# A nanobody against a Vibrio harveyi phage baseplate plug family protein

The nanobody covered a patch near the N-terminus of its target, a phage baseplate plug family protein from Vibrio harveyi. The patch comprised mainly a short strand, a loop and a longer strand with an exposed edge. Nothing was tested at the bench, and all structures and effects on binding were computed.

Target sequence: MIQRIPIEVLPNQSLEVLLGGRRYSLSIKCIGDSMAITIVRDDVTIIEGLIIPANEPLIPYKYLEDGNFVMRSDGDEIPYYENFGSSVRLLWVSQDELEQVRGSN

Starting binder sequence: QVQLVESGGGLAQAGGSLRLSCAASGRTSSIKAMAWFRQPPGKEREFVAAGLTDRPISYYADSVKGRFTISRDNAKNTVYLQMNSLKPEDTAVYYCAAGLRELQYRPESYDYWGQGTQVTVSS

Residues were numbered sequentially along each chain, without an antibody numbering scheme. Binder Pro56, Ser58 and Tyr60 paired backbone to backbone with target Leu18, Glu16 and Ser14, while CDR3 lay over the target from Arg4 to Leu10. Each variant was made from, and compared with, the best design so far, called the template.

## CDR2 along the strand edge

In the Y59E variant, predicted recognition of the target was far poorer than in the template. Binder Tyr59 had hydrogen bonded to the backbone of target Pro6 and rested against Pro6 and Leu15. With glutamate, no reliable binding arrangement emerged, probably because a short, charged side chain suited this nonpolar surface poorly. Tyrosine stayed.

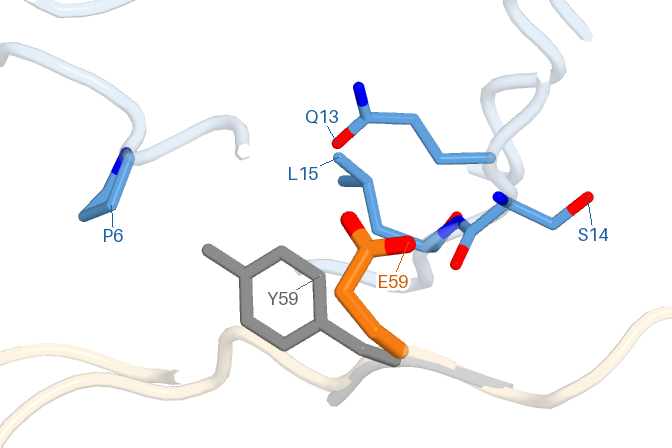
Y59E is shown on the template's pose near target Pro6, Gln13, Ser14 and Leu15, with the old side chain gray, the new one orange and target residues blue. In every panel, a dashed line is a polar contact in that particular model; the text goes by what most predictions agree on, which may be fewer bonds.

On prediction, S58G made binding far weaker, and it was dropped. Binder Ser58 had paired with the backbone of target Glu16, but the variant could not be placed with confidence. Glycine can form the same bond, so its flexibility may have unsettled the paired strand.

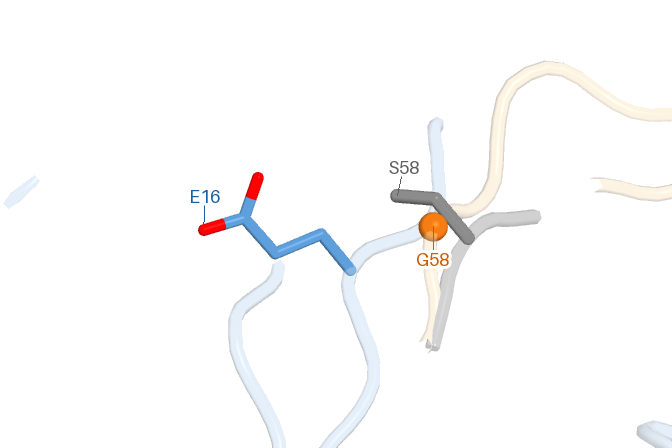
S58G is overlaid on the template's pose beside target Glu16.

## CDR2 and CDR3 across the patch

For P56R+L103K, modelled binding improved, and the pair entered the template. Binder Arg56 kept proline's backbone bond and packing with target Leu18. In CDR3, Leu103 had covered target Pro6, Ile7 and Glu8, whereas Lys103 only grazed Glu8. Binder Gln104 gained packing and a backbone hydrogen bond to Glu8, and binder Asp62 bonded to target Ser14, although binder Glu102 lost its salt bridge to target Arg4. Neither replacement could be credited separately.

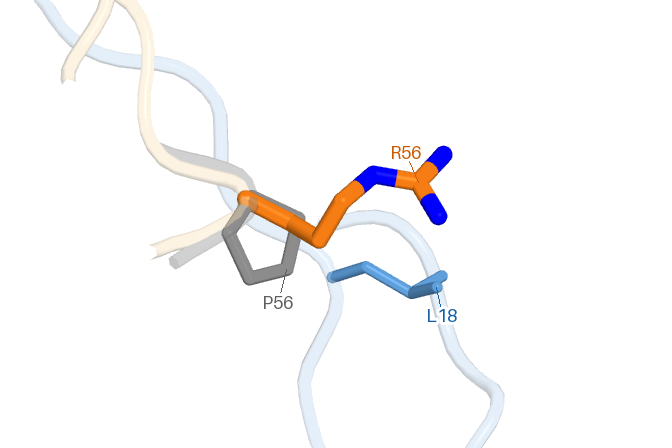
The P56R replacement is shown beside target Leu18.

S58H+E102V in the binder was expected to lower affinity sharply, and neither replacement was kept. Ser58 had paired with target Glu16, while Glu102 by then only brushed target Pro6. The variant had no dependable pose. A bulky ring may have crowded the strand pairing, but its effect could not be separated from that of valine.

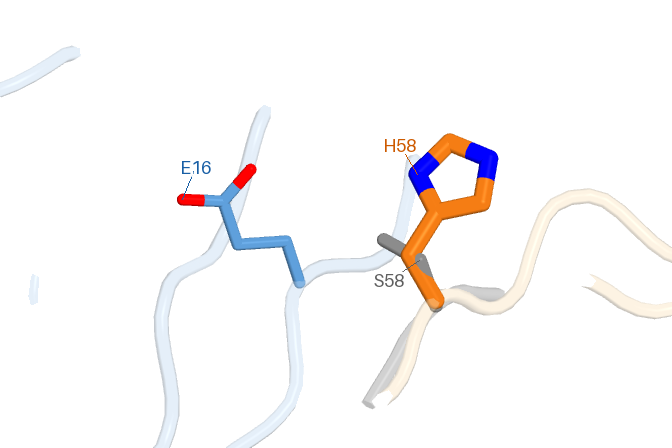
The S58H replacement is shown beside target Glu16.

Taken alone, Q104R was predicted to bind far less tightly than the template, so glutamine stayed. Binder Gln104 had lain against target Glu8 and bonded to it through its own backbone. Arginine would seem to suit an acidic neighbor, yet the complex became uncertain, a result the contacts did not explain.

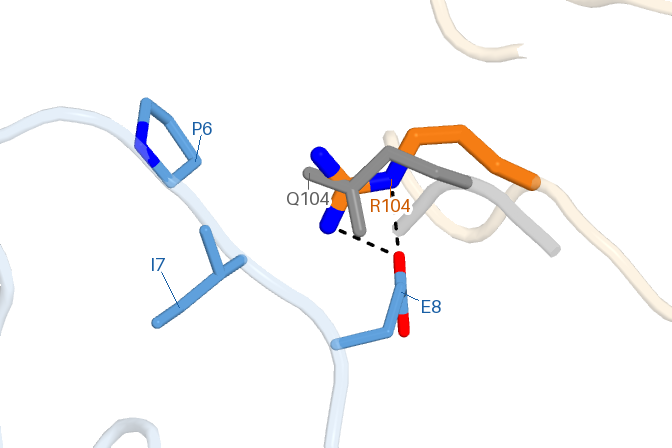
Q104R is shown with target Pro6, Ile7 and Glu8.

The computed outcome of R56W was a gain in binding, and the variant became the template. Binder Trp56 gave up arginine's backbone bond and packing with target Leu18 and scarcely reached Val17. Elsewhere, binder Arg55 bonded to target Gln3, binder Ile57 met target Leu15, and the salt bridge from Glu102 to target Arg4 returned. Binder Arg55 lost its packing with target Pro6, and binder Asp62 its bond to target Ser14. The benefit therefore seemed indirect, perhaps a change in how the binder sat.

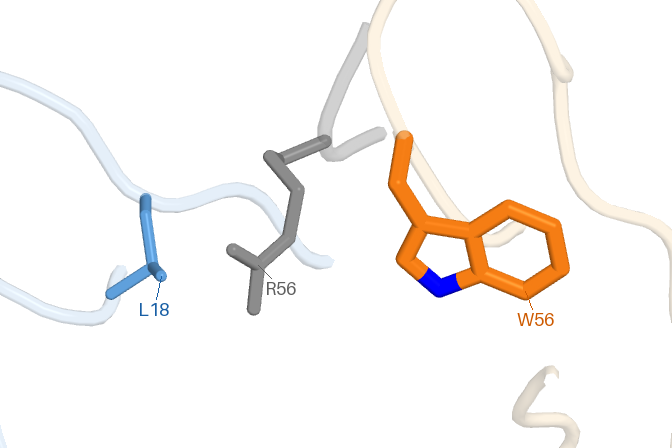
R56W is shown beside target Leu18.

When Q104R was made on this new template, predicted recognition was about equal to the template's, and it was not adopted. Binder Arg104 kept glutamine's contacts with target Glu8 and added a salt bridge to it, while binder Tyr105 lost its packing with target Gln13. These changes may have offset each other. The contrast with the earlier Q104R variant suggested that a replacement's effect depended on the surrounding sequence.

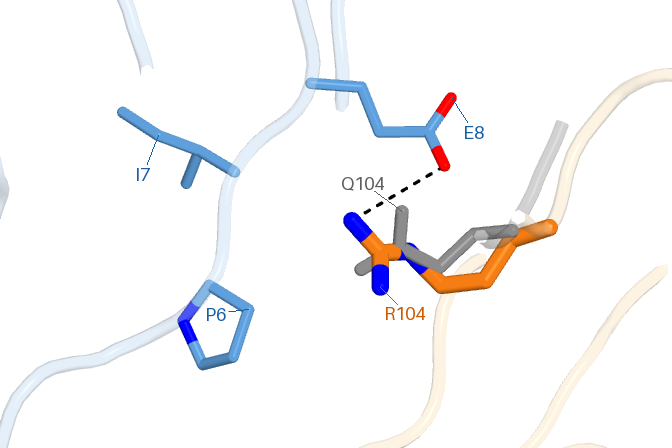
Q104R is drawn beside target Pro6, Ile7 and Glu8.

By prediction, S58T made binding weaker, and serine remained. Binder Thr58 preserved the pairing with target Glu16 and added a side-chain hydrogen bond to its backbone, but binder Glu102 lost the salt bridge to target Arg4. The extra methyl group may have shifted the binder enough to outweigh the new bond.

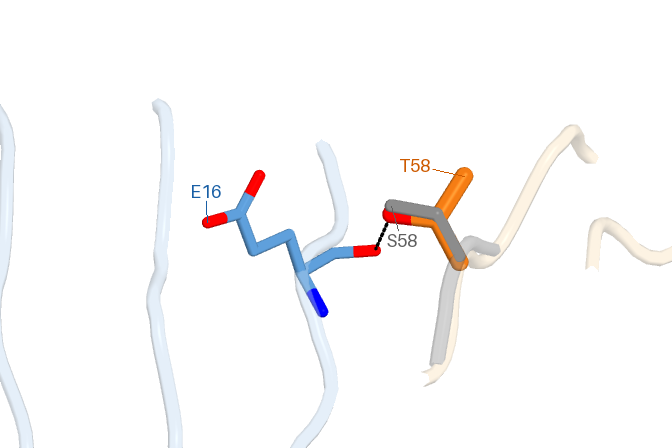
S58T is shown beside target Glu16.

For Y105R, modelled binding deteriorated, leaving the template unchanged. Binder Tyr105 had lain across target Glu8, Leu10 and Gln13 and hydrogen bonded to the backbone of Ser14. Arg105 retained only the Leu10 contact and formed no salt bridge with Glu8. A flexible chain apparently fitted this surface less well than a ring.

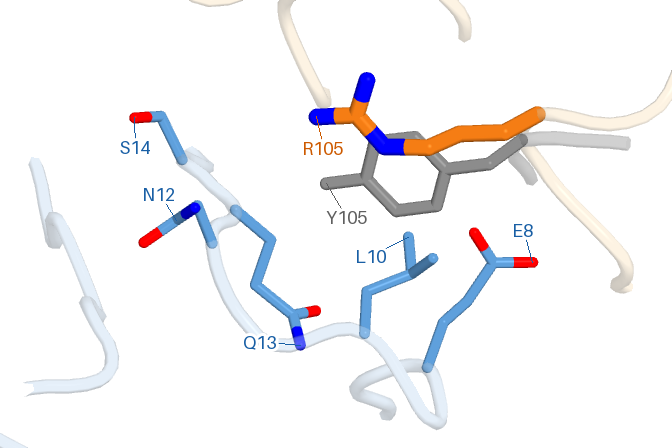
Y105R is shown with target Glu8, Leu10, Asn12, Gln13 and Ser14.

## CDR2 and the strands around target Val17

R55Y in the binder was expected to raise affinity, and it was carried forward. Arg55 had hydrogen bonded to target Gln3 and the backbone of Arg4. Tyr55 instead settled against target Gln3, Val17 and Leu19 and bonded to the backbone of Leu18, while binder Ile57 gained contact with target Ile5. Tyrosine plausibly suited this site by offering a ring to the nonpolar side chains and a hydroxyl to the backbone. Removing a positive charge near target Arg4 may also have helped.

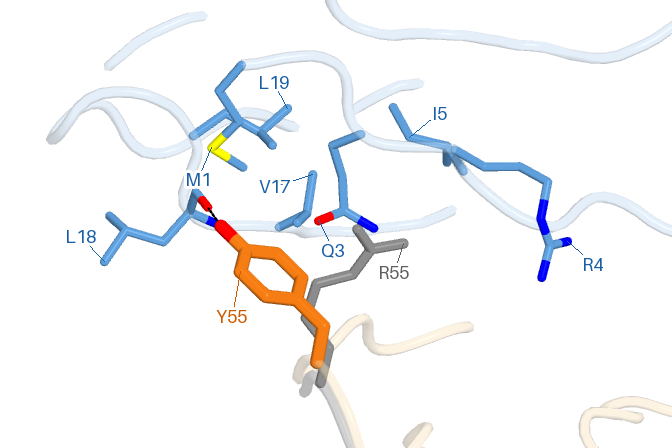
R55Y is shown with target Met1, Gln3, Arg4, Ile5, Val17, Leu18 and Leu19.

On its own, S58A was predicted to bind less tightly than the template and was set aside. Binder Ser58 now held the backbone of target Glu16 through both its own backbone and its hydroxyl. Ala58 kept only the first bond, so the missing hydroxyl probably contributed to the loss.

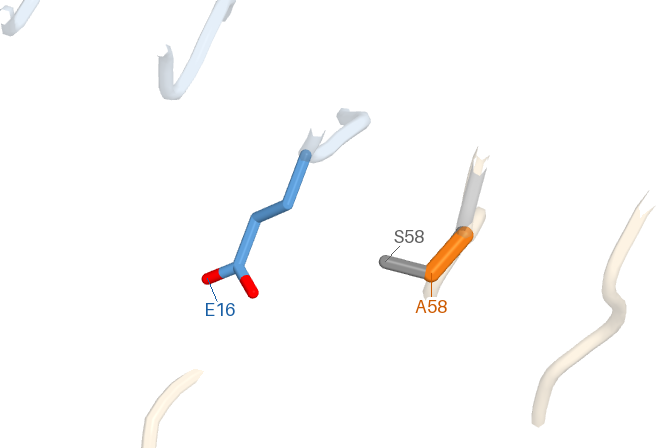
S58A is shown beside target Glu16.

The modelled outcome of S58H was a large loss of binding, and serine was retained. In place of binder Ser58's two bonds to target Glu16, there was no trustworthy complex to examine. Histidine alone thus sufficed to disrupt this template. Together with glycine, threonine and alanine, it suggested a position suited to a small, unbranched side chain bearing a hydroxyl.

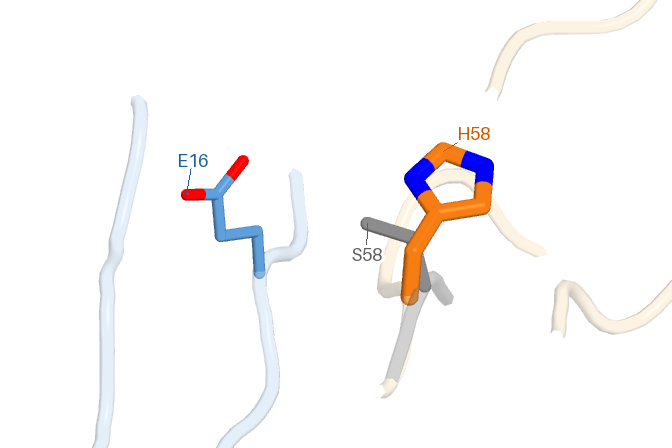
S58H is overlaid on the template's pose beside target Glu16.

## The target loop around Pro6 and Glu8

In the Y105H variant, predicted recognition improved, and histidine joined the template. Binder Tyr105 had rested on target Glu8, Leu10 and Gln13. His105 kept the Leu10 contact and hydrogen bonded to Glu8 through both backbone and side chain, although binder Gln104 lost a bond to the backbone of target Pro6. The smaller ring seemed to preserve useful packing while placing a hydrogen bond donor within reach of the acid.

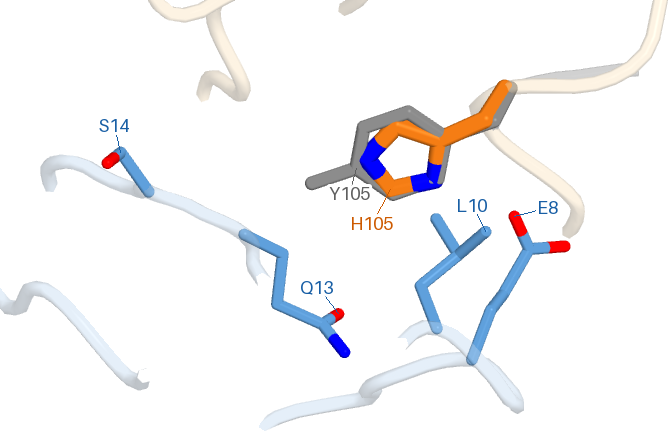
Y105H is shown with target Glu8, Leu10, Gln13 and Ser14.

According to the prediction, E102F made binding far weaker, so glutamate stayed. Binder Glu102 had formed a salt bridge with target Arg4 and leaned on Pro6, whereas the variant's placement was uncertain. Since an earlier variant had improved despite losing that bridge, phenylalanine's bulk may have mattered alongside the lost charge.

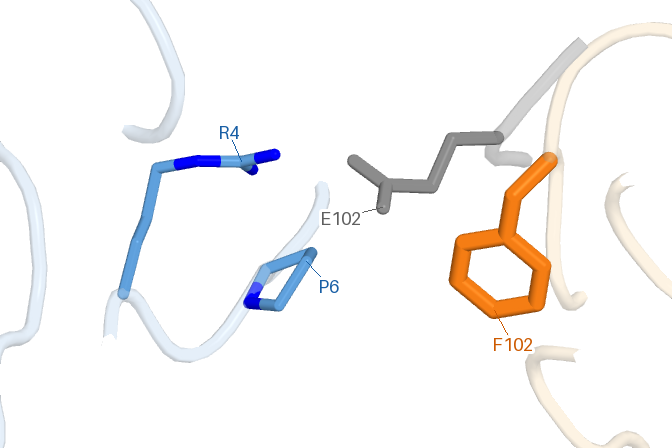
E102F is overlaid on the template's pose near target Arg4 and Pro6.

For H105E, computed binding deteriorated severely, and the replacement was discarded. Binder His105 had bonded twice to target Glu8 and touched Leu10, but glutamate yielded no reliable pose. It probably set one negative charge against another and, like arginine before it, lacked a ring for packing.

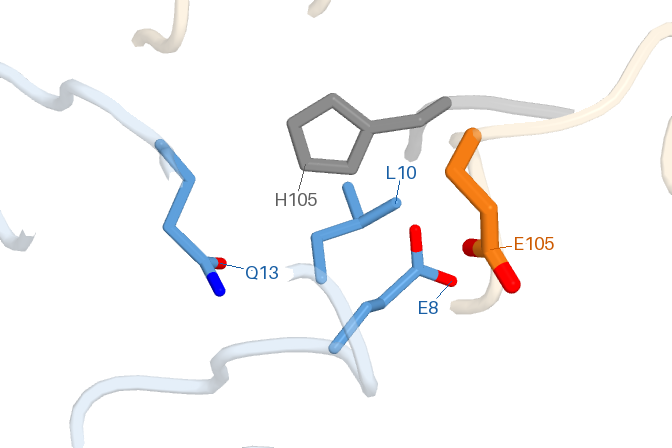
H105E is overlaid on the template's pose near target Glu8, Leu10 and Gln13.

L52Y+K103F in the binder was expected to lower affinity greatly, and the template stood. Leu52 in CDR2 had sat against target Pro6, while Lys103 made only glancing contact with target Glu8. The variant could not be positioned with confidence. Either aromatic ring might have crowded the target loop, but their effects were not separated.

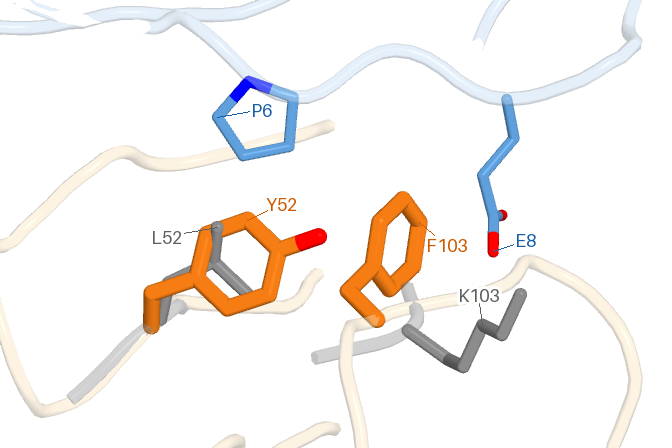
L52Y+K103F is overlaid on the template's pose near target Pro6 and Glu8.

## The whole interface

The best design overall carried R55Y+P56W+L103K+Y105H and was predicted to bind far better than the starting nanobody, with a confidently modelled interface.

Final binder sequence: QVQLVESGGGLAQAGGSLRLSCAASGRTSSIKAMAWFRQPPGKEREFVAAGLTDYWISYYADSVKGRFTISRDNAKNTVYLQMNSLKPEDTAVYYCAAGLREKQHRPESYDYWGQGTQVTVSS

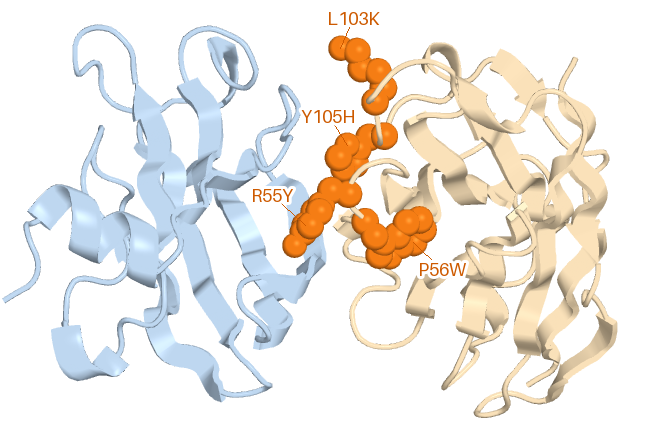
The whole final complex is shown with the target pale blue, the binder pale orange and side chains that differ from the start as orange spheres.

The predictions favored a binder that paired with the target's strand edge through Ser58 and Tyr60, supported by Lys65 at target Ser14. Binder Leu52, Tyr55, Ile57 and Tyr59 covered the nonpolar surface, with both tyrosines also bonding to target backbone. Tryptophan was preferred to arginine at binder position 56 despite little direct contact.

In CDR3, they favored an acid at 102 facing target Arg4 and a small hydrogen bonding ring at 105 beside target Glu8 and Leu10. Binder Gln104 also held Glu8, and binder Arg106 bonded to the backbone of target Val9. The predictions argued against glycine, alanine, threonine or histidine at binder position 58, glutamate at 59, phenylalanine at 102, arginine or glutamate at 105, and aromatic rings introduced together at 52 and 103.